Nanobody design against the sulfur reduction protein DsrE

The site on DsrE posed a problem of fitting a largely nonpolar surface with few polar anchors. Its helices and neighboring loops offered small and hydrophobic side chains to cover, along with several acidic groups that would be costly to bury without a partner. Every structure and outcome here was computed, and no affinity measurement backs any of them.

Target sequence: MAKKLFILCTHGPEDGERAIIPFVMATAAQASDVEVVMGFQAEGVKLADKGNLAKVSAPNFPAFADLVAAYIEGGGKMLVCGPCVKTYGIDPAKDFHEGAVVVGAATFVEEAVNANSSLVY

Starting nanobody: EVQLVESGGGLVQTGDSLRLSCAASGSTSNIEIMAWFRQAPGKQRELVARVRDDGSIKYADFAKVRFTISRDTAKQTVYLQMSSLRPEDTAVYYCAVLANLLLYWGQGTQVTVSS

A model of the two together, with the target as the first chain:
Amino acid sequence: MAKKLFILCTHGPEDGERAIIPFVMATAAQASDVEVVMGFQAEGVKLADKGNLAKVSAPNFPAFADLVAAYIEGGGKMLVCGPCVKTYGIDPAKDFHEGAVVVGAATFVEEAVNANSSLVY
Amino acid sequence: EVQLVESGGGLVQTGDSLRLSCAASGSTSNIEIMAWFRQAPGKQRELVARVRDDGSIKYADFAKVRFTISRDTAKQTVYLQMSSLRPEDTAVYYCAVLANLLLYWGQGTQVTVSS
Repeated sequence: MAKKLFILCTHGPEDGERAIIPFVMATAAQASDVEVVMGFQAEGVKLADKGNLAKVSAPNFPAFADLVAAYIEGGGKMLVCGPCVKTYGIDPAKDFHEGAVVVGAATFVEEAVNANSSLVY
Repeated sequence: EVQLVESGGGLVQTGDSLRLSCAASGSTSNIEIMAWFRQAPGKQRELVARVRDDGSIKYADFAKVRFTISRDTAKQTVYLQMSSLRPEDTAVYYCAVLANLLLYWGQGTQVTVSS
């Protein structure tokens, strides 16, 4: 069976490096036959919003938009914290990337517990 | 930037063989992984096989016996030799290349296996 990796993102445009690196890891995992689920909480939920693609950058890394597109094309899942989405005024119906869905705390815990490993950024 | 050109797909009959190729061009000095994935209608894209820059190879379970991945490093081209094809192998086959911290996807080539 393929290994599973859960990646939790808690930073958005305010910390470009911490926002970008989890996507580098997620797409490398996809290329390595590792099943990946990404979770987004706190300011990290901003990464699930298409309107923030241009606001996220870090020196010496690929463009954030390209990393997100690669993850989505690889069938990657994005699980997004509902209360945090409301905090930042994000509308899931209009603003989310393809494959991003709002979930509750139980889903985050289940994904983390059932993964072979978890990374938190 | 890396550009991928896939070829070799087509319509074949059960039991036939087919060879897919994917040529990578552009900024290809830092390729870490070259891989083949496939996606049938209504299903998730799944790994078929991948080869790393150190030459190590991994196959999905369904591919271990019937498919062979290989890489020509001089041409930066990855191949998938598919043998004993079955209707269940019908899918769009995608080349994927991890280079310069970015995963590049090809546009895909259709493989259709009729009974």

Residues are numbered sequentially along each chain, not by an antibody scheme. In the starting model, the binder's CDR3 covered the nonpolar patch, with L98 against the target's A28, L101 against V24, F61 and P62, L102 against P62, D66 and L67, and L103 against T27. In CDR1, I33 touched the target's A31. The binder's L47 and K58 met the target's D33, the lysine through a salt bridge. Framework R45 made a salt bridge and a backbone hydrogen bond with the target's E73, while W105 lay against E73 and G74 and hydrogen-bonded to the backbone of A70. Each variant was made from the best design so far, called the parent, and compared with it.

With L98F/L101Q in CDR3, predicted binding held about steady. F98 reached the target's T27 as well as A28, and Q101 kept the leucine's contacts while adding a hydrogen bond to the target's N60 backbone. The binder's R45, however, lost its packing and backbone hydrogen bond with E73. Gains and losses may have canceled, and the starting design remained the parent.

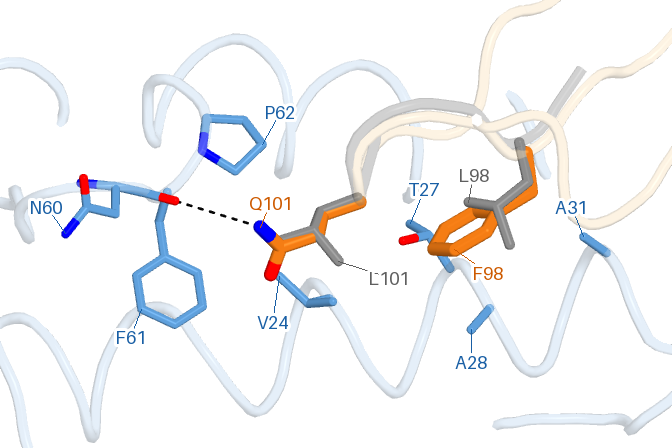
L98F/L101Q near the target's V24, T27, A28, N60, F61 and P62, with old side chains in gray, new ones in orange and target residues in blue. Here and below, any dashes link polar atoms that lie close in one sampled model; the description keeps to bonds found in a majority of the models.

The L98F/L101N mutant looked like an improvement in the model and became the parent. F98 again spanned the target's T27 and A28. N101 touched V24 and P62 but not F61, and the binder's R45 lost its backbone hydrogen bond while keeping its packing against E73. Only position 101 distinguished this variant from the previous one, so asparagine was favored over glutamine there. Perhaps the shorter amide let the loop settle more easily.

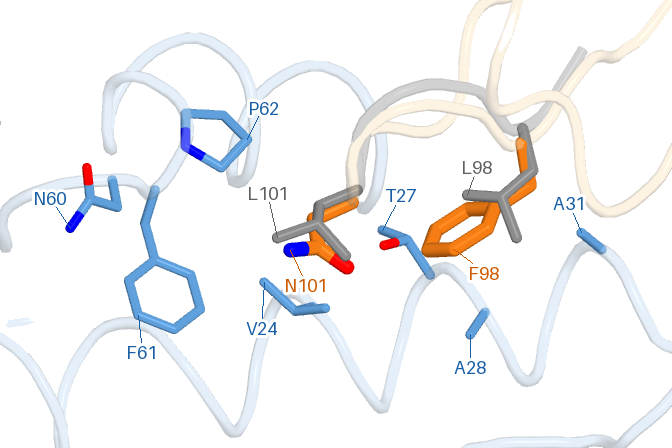
L98F/L101N beside the target's V24, T27, A28, F61 and P62.

Engagement likely faded sharply in the N100D/N101G variant, which could not be placed reliably on the target. In the parent, CDR3 residue N100 had only grazed the target's P62, while N101 lay against V24 and P62. Glycine removed that side chain and may have loosened the loop, and aspartate brought a charge close to a nonpolar surface.

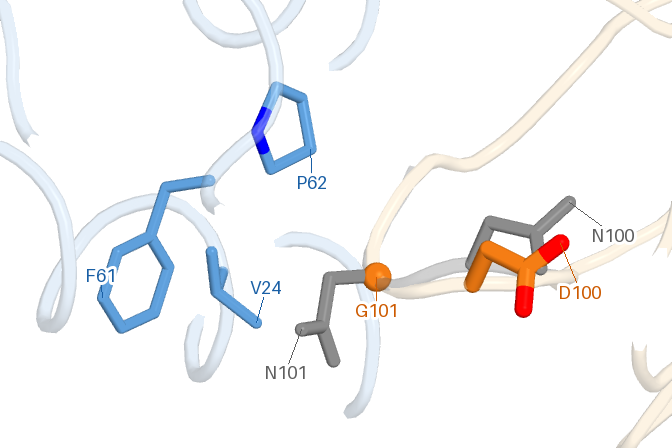
N100D/N101G near the target's V24, F61 and P62.

The pair F98V/L102Y hurt predicted binding badly and left no dependable model of the complex. Valine may have been too short to cover the target's T27 and A28, and tyrosine too bulky for the leucine's place against P62, D66 and L67. Either could have been responsible.

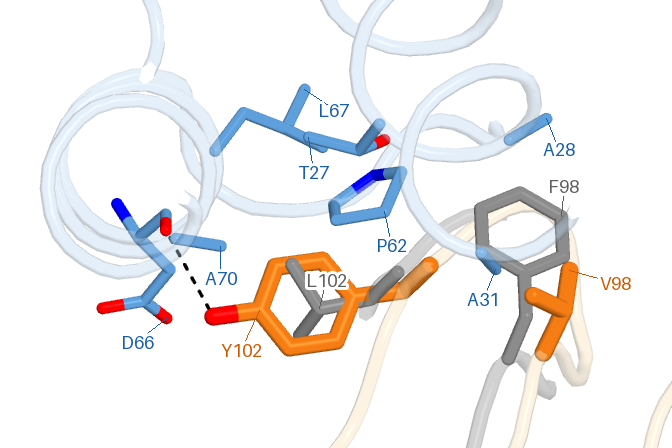
F98V/L102Y with the target's T27, A28, P62, D66 and L67.

Following N101M/L103S, modelled binding was greatly reduced, and the nanobody's position became uncertain. Methionine put a longer side chain where asparagine had met the target's V24 and P62. Serine replaced the leucine against T27 with a small polar group, plausibly leaving nonpolar surface uncovered.

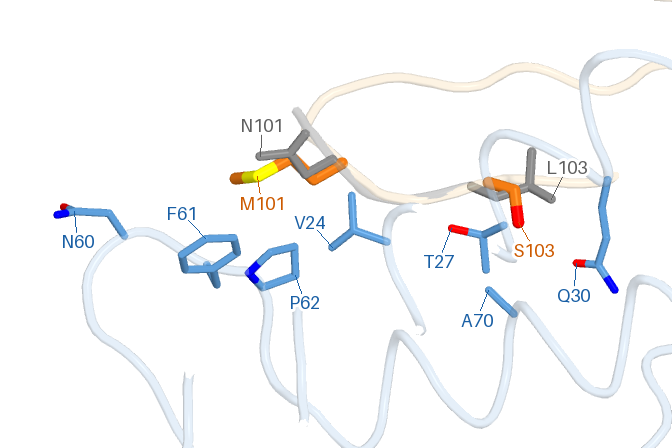
N101M/L103S near the target's V24, T27, F61 and P62.

The I33Y/F98W variant was predicted to bind far less tightly than the parent, with no trustworthy arrangement of the two chains. The binder's I33 and F98 had rested on one target helix, at A31 and at T27 and A28 respectively. Enlarging both may have held the nanobody away from that helix.

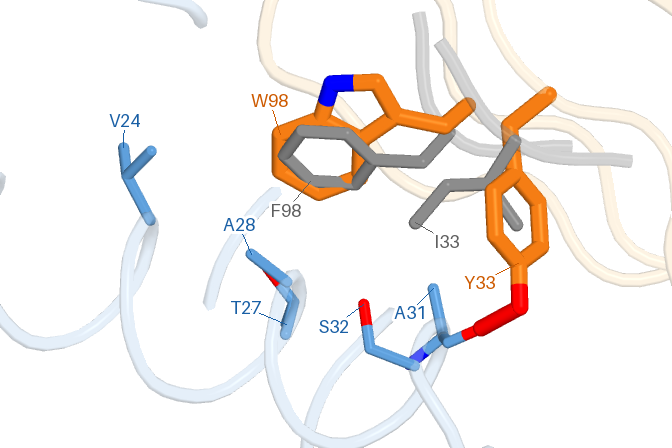
I33Y/F98W along the target's T27, A28, A31 and S32.

With F98Y/L103F, binding dropped steeply, per the model, and no convincing complex emerged. Both original side chains had touched the target's T27. An added hydroxyl at 98 and a rigid ring at 103 may have been hard to accommodate around that residue.

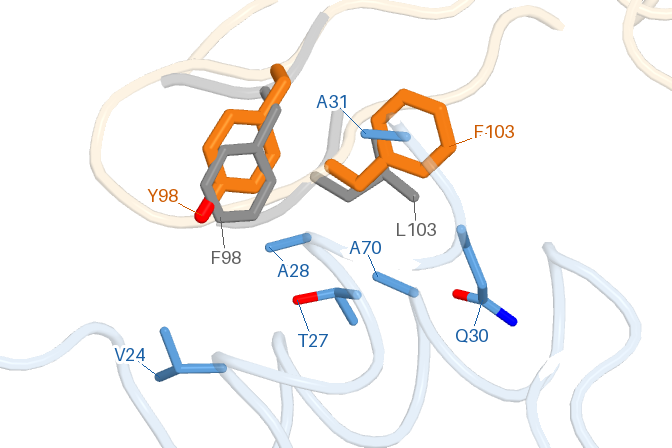
F98Y/L103F around the target's T27, A28, Q30 and A31.

The I33Y/F98I mutant looked like a large step backward in the prediction, again without a reliable placement. Tyrosine added bulk by the target's A31, and isoleucine removed the flat ring over T27 and A28. Both variants containing I33Y fared poorly, but both also changed F98, so the tyrosine could not be blamed alone.

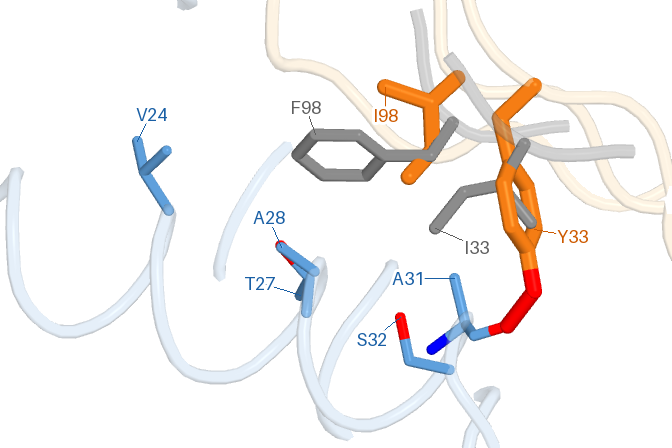
I33Y/F98I beside the target's T27, A28, A31 and S32.

The A35V/L102N variant's engagement likely weakened. In CDR1, V35 touched the target's A31, where alanine had made no steady contact. N102 still met P62 and L67 but no longer D66. Elsewhere in the binder, R45 regained its backbone hydrogen bond, and K58 lost its packing against the target's D33. Placing a polar amide against proline and leucine may have cost more than the new contacts returned.

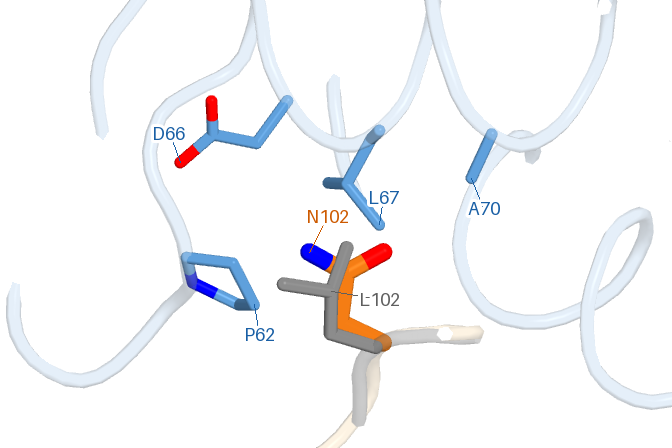
L102N with the target's P62, D66, L67 and A70.

The CDR1 edits T28I/S29G helped predicted binding, and this variant became the parent. Neither position touched the target steadily before or after, so the contacts did not explain the gain. An effect on the loop's shape or flexibility was possible.

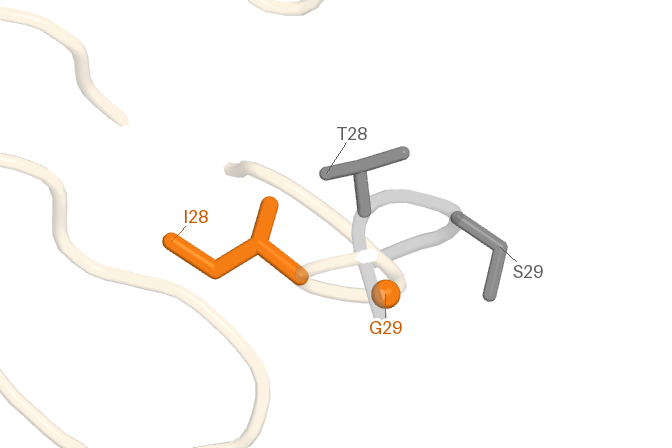
T28I/S29G, with no target residue close enough to be drawn.

Following R50P/F98W, computed binding was much reduced. W98 reached the target's V24 in addition to T27 and A28, while P50 in CDR2 only brushed A31, as arginine had. Proline lacks a backbone NH and may have disturbed the strand there, or the larger ring may have fitted poorly despite its wider reach.

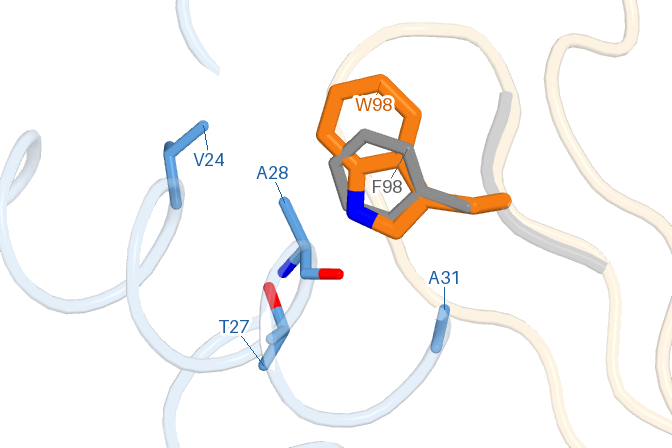
F98W against the target's V24, T27, A28 and A31.

The I33V/L103R variant was expected to bind far more weakly than the parent, and its placement was unresolved. Valine shortened a side chain that in this parent touched the target's A31 and S32. Arginine put a long, charged group where leucine had covered T27, and partly burying that charge could have been costly.

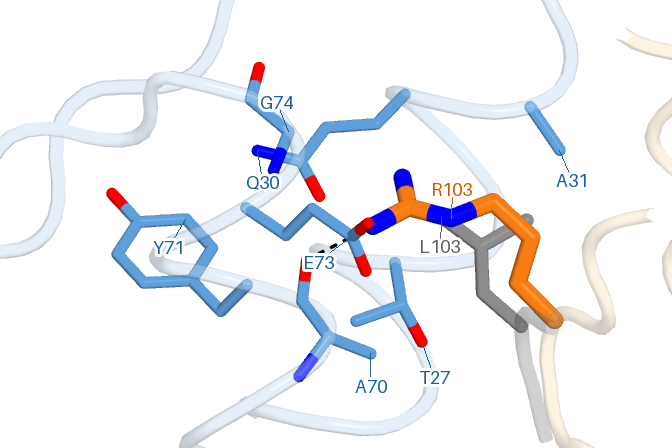
L103R near the target's T27, Q30, A31, A70 and E73.

With F98Y/L102I, predicted binding fell a long way. Y98 touched the target's A28 and A31 but left T27, and I102 kept P62 while losing D66 and L67. Isoleucine is about as hydrophobic as leucine but branches nearer the backbone, so the lost contacts suggested that shape mattered at 102. The tyrosine's share of the decline remained unknown.

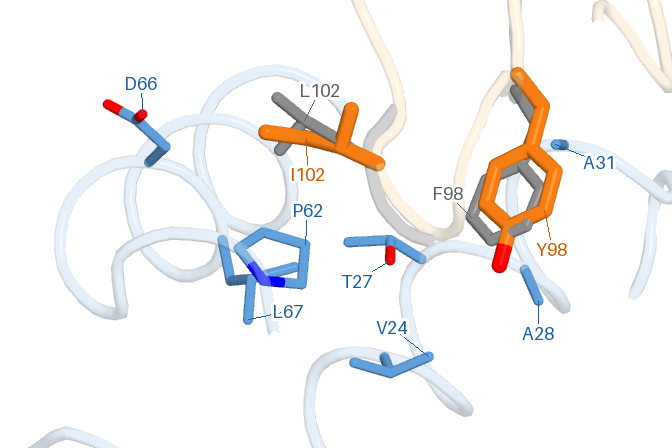
F98Y/L102I with the target's T27, A28, A31, P62, D66 and L67.

The M34S/R50F mutant looked better in the model and became the parent. Whereas R50 had only skimmed the target's A31, F50 lay against S32, and the binder's R45 recovered its hydrogen bond to the E73 backbone. Position 34 in CDR1 made no steady target contact with either side chain. The ring was a plausible source of the gain, though an indirect effect of the serine could not be excluded.

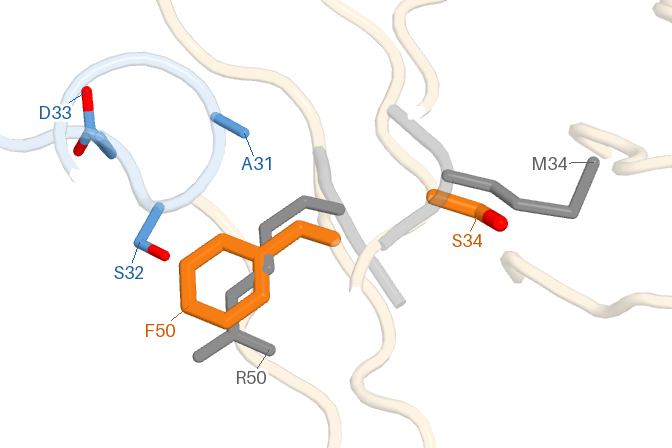
M34S/R50F near the target's A31, S32 and D33.

Engagement likely declined with F50R/D53S in CDR2. The restored arginine gave up the target's S32 for a glancing touch on A31, and position 53 had no steady target contact before or after. The binder's R45 and W105 gained packing against E73 and A70 respectively, which apparently did not compensate. This supported a role for F50, although D53S kept it from being a clean reversal.

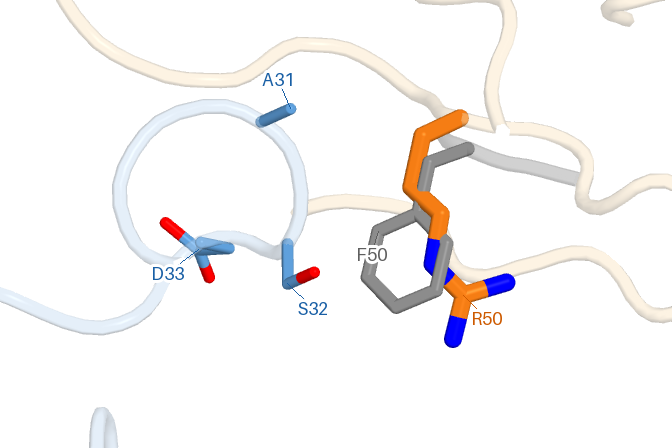
F50R beside the target's A31, S32 and D33.

The pair F50M/L103V hurt computed binding severely. M50 still touched the target's S32, and V103 kept T27 while trading A31, which leucine reached in this parent, for A70. The binder's I33 gained contact with S32, and F98 with A31. These contacts did not explain so large a loss, though a flexible methionine and a shorter valine may have fitted less snugly.

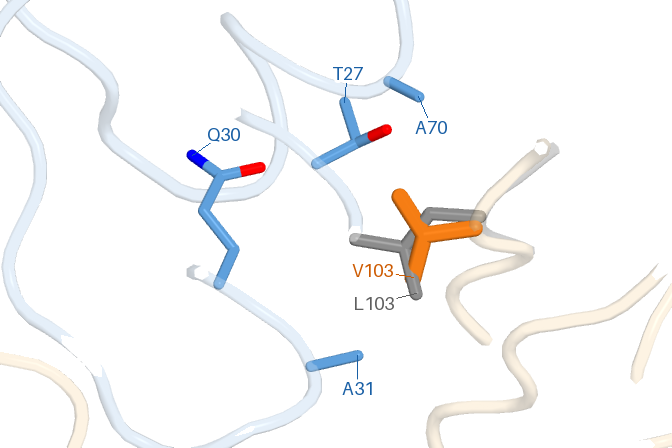
L103V with the target's T27, Q30, A31 and A70.

The best design overall was the M34S/R50F variant, which carried T28I/S29G/M34S/R50F/L98F/L101N relative to the start. It was predicted to bind far better than the starting nanobody, and its interface was modelled with confidence.

Final nanobody: EVQLVESGGGLVQTGDSLRLSCAASGSIGNIEISAWFRQAPGKQRELVAFVRDDGSIKYADFAKVRFTISRDTAKQTVYLQMSSLRPEDTAVYYCAVFANNLLYWGQGTQVTVSS

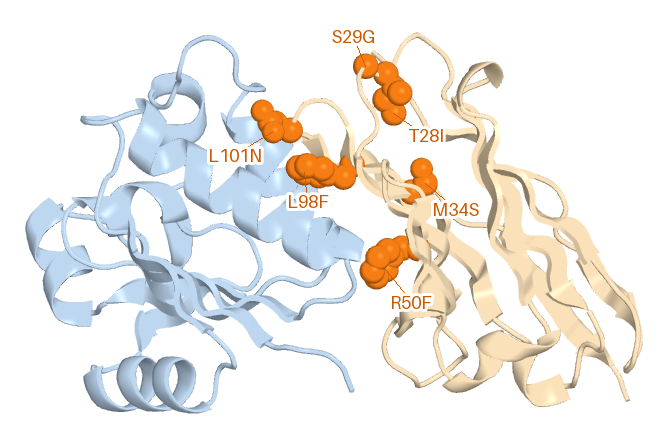
The whole final complex, with the target in pale blue, the binder in pale orange and the side chains that differ from the start as orange spheres.

For this target, the predictions favored a closely fitted, mostly hydrophobic CDR3: phenylalanine at 98 over the target's T27 and A28, leucine at 102 against P62, D66 and L67, and leucine at 103 against T27 and A31. At 101, a short amide suited V24 and P62 better than a longer one. Beside CDR3, they favored the binder's I33 against A31 and a phenyl ring at 50 against S32. The unedited anchors were the binder's R45 and W105 around the target's E73, and L47 and K58 at its D33, with the basic residues supplying salt bridges. The binder's I28, G29 and S34 accompanied gains without steady target contact.

Every replacement of F98, L102, L103 or I33, whether larger, smaller or more polar, came with weaker predicted binding, as did a charge at 100 paired with glycine at 101, and proline, methionine or a return to arginine at 50. All were made in pairs, so the predictions argued against those combinations more firmly than against any single edit.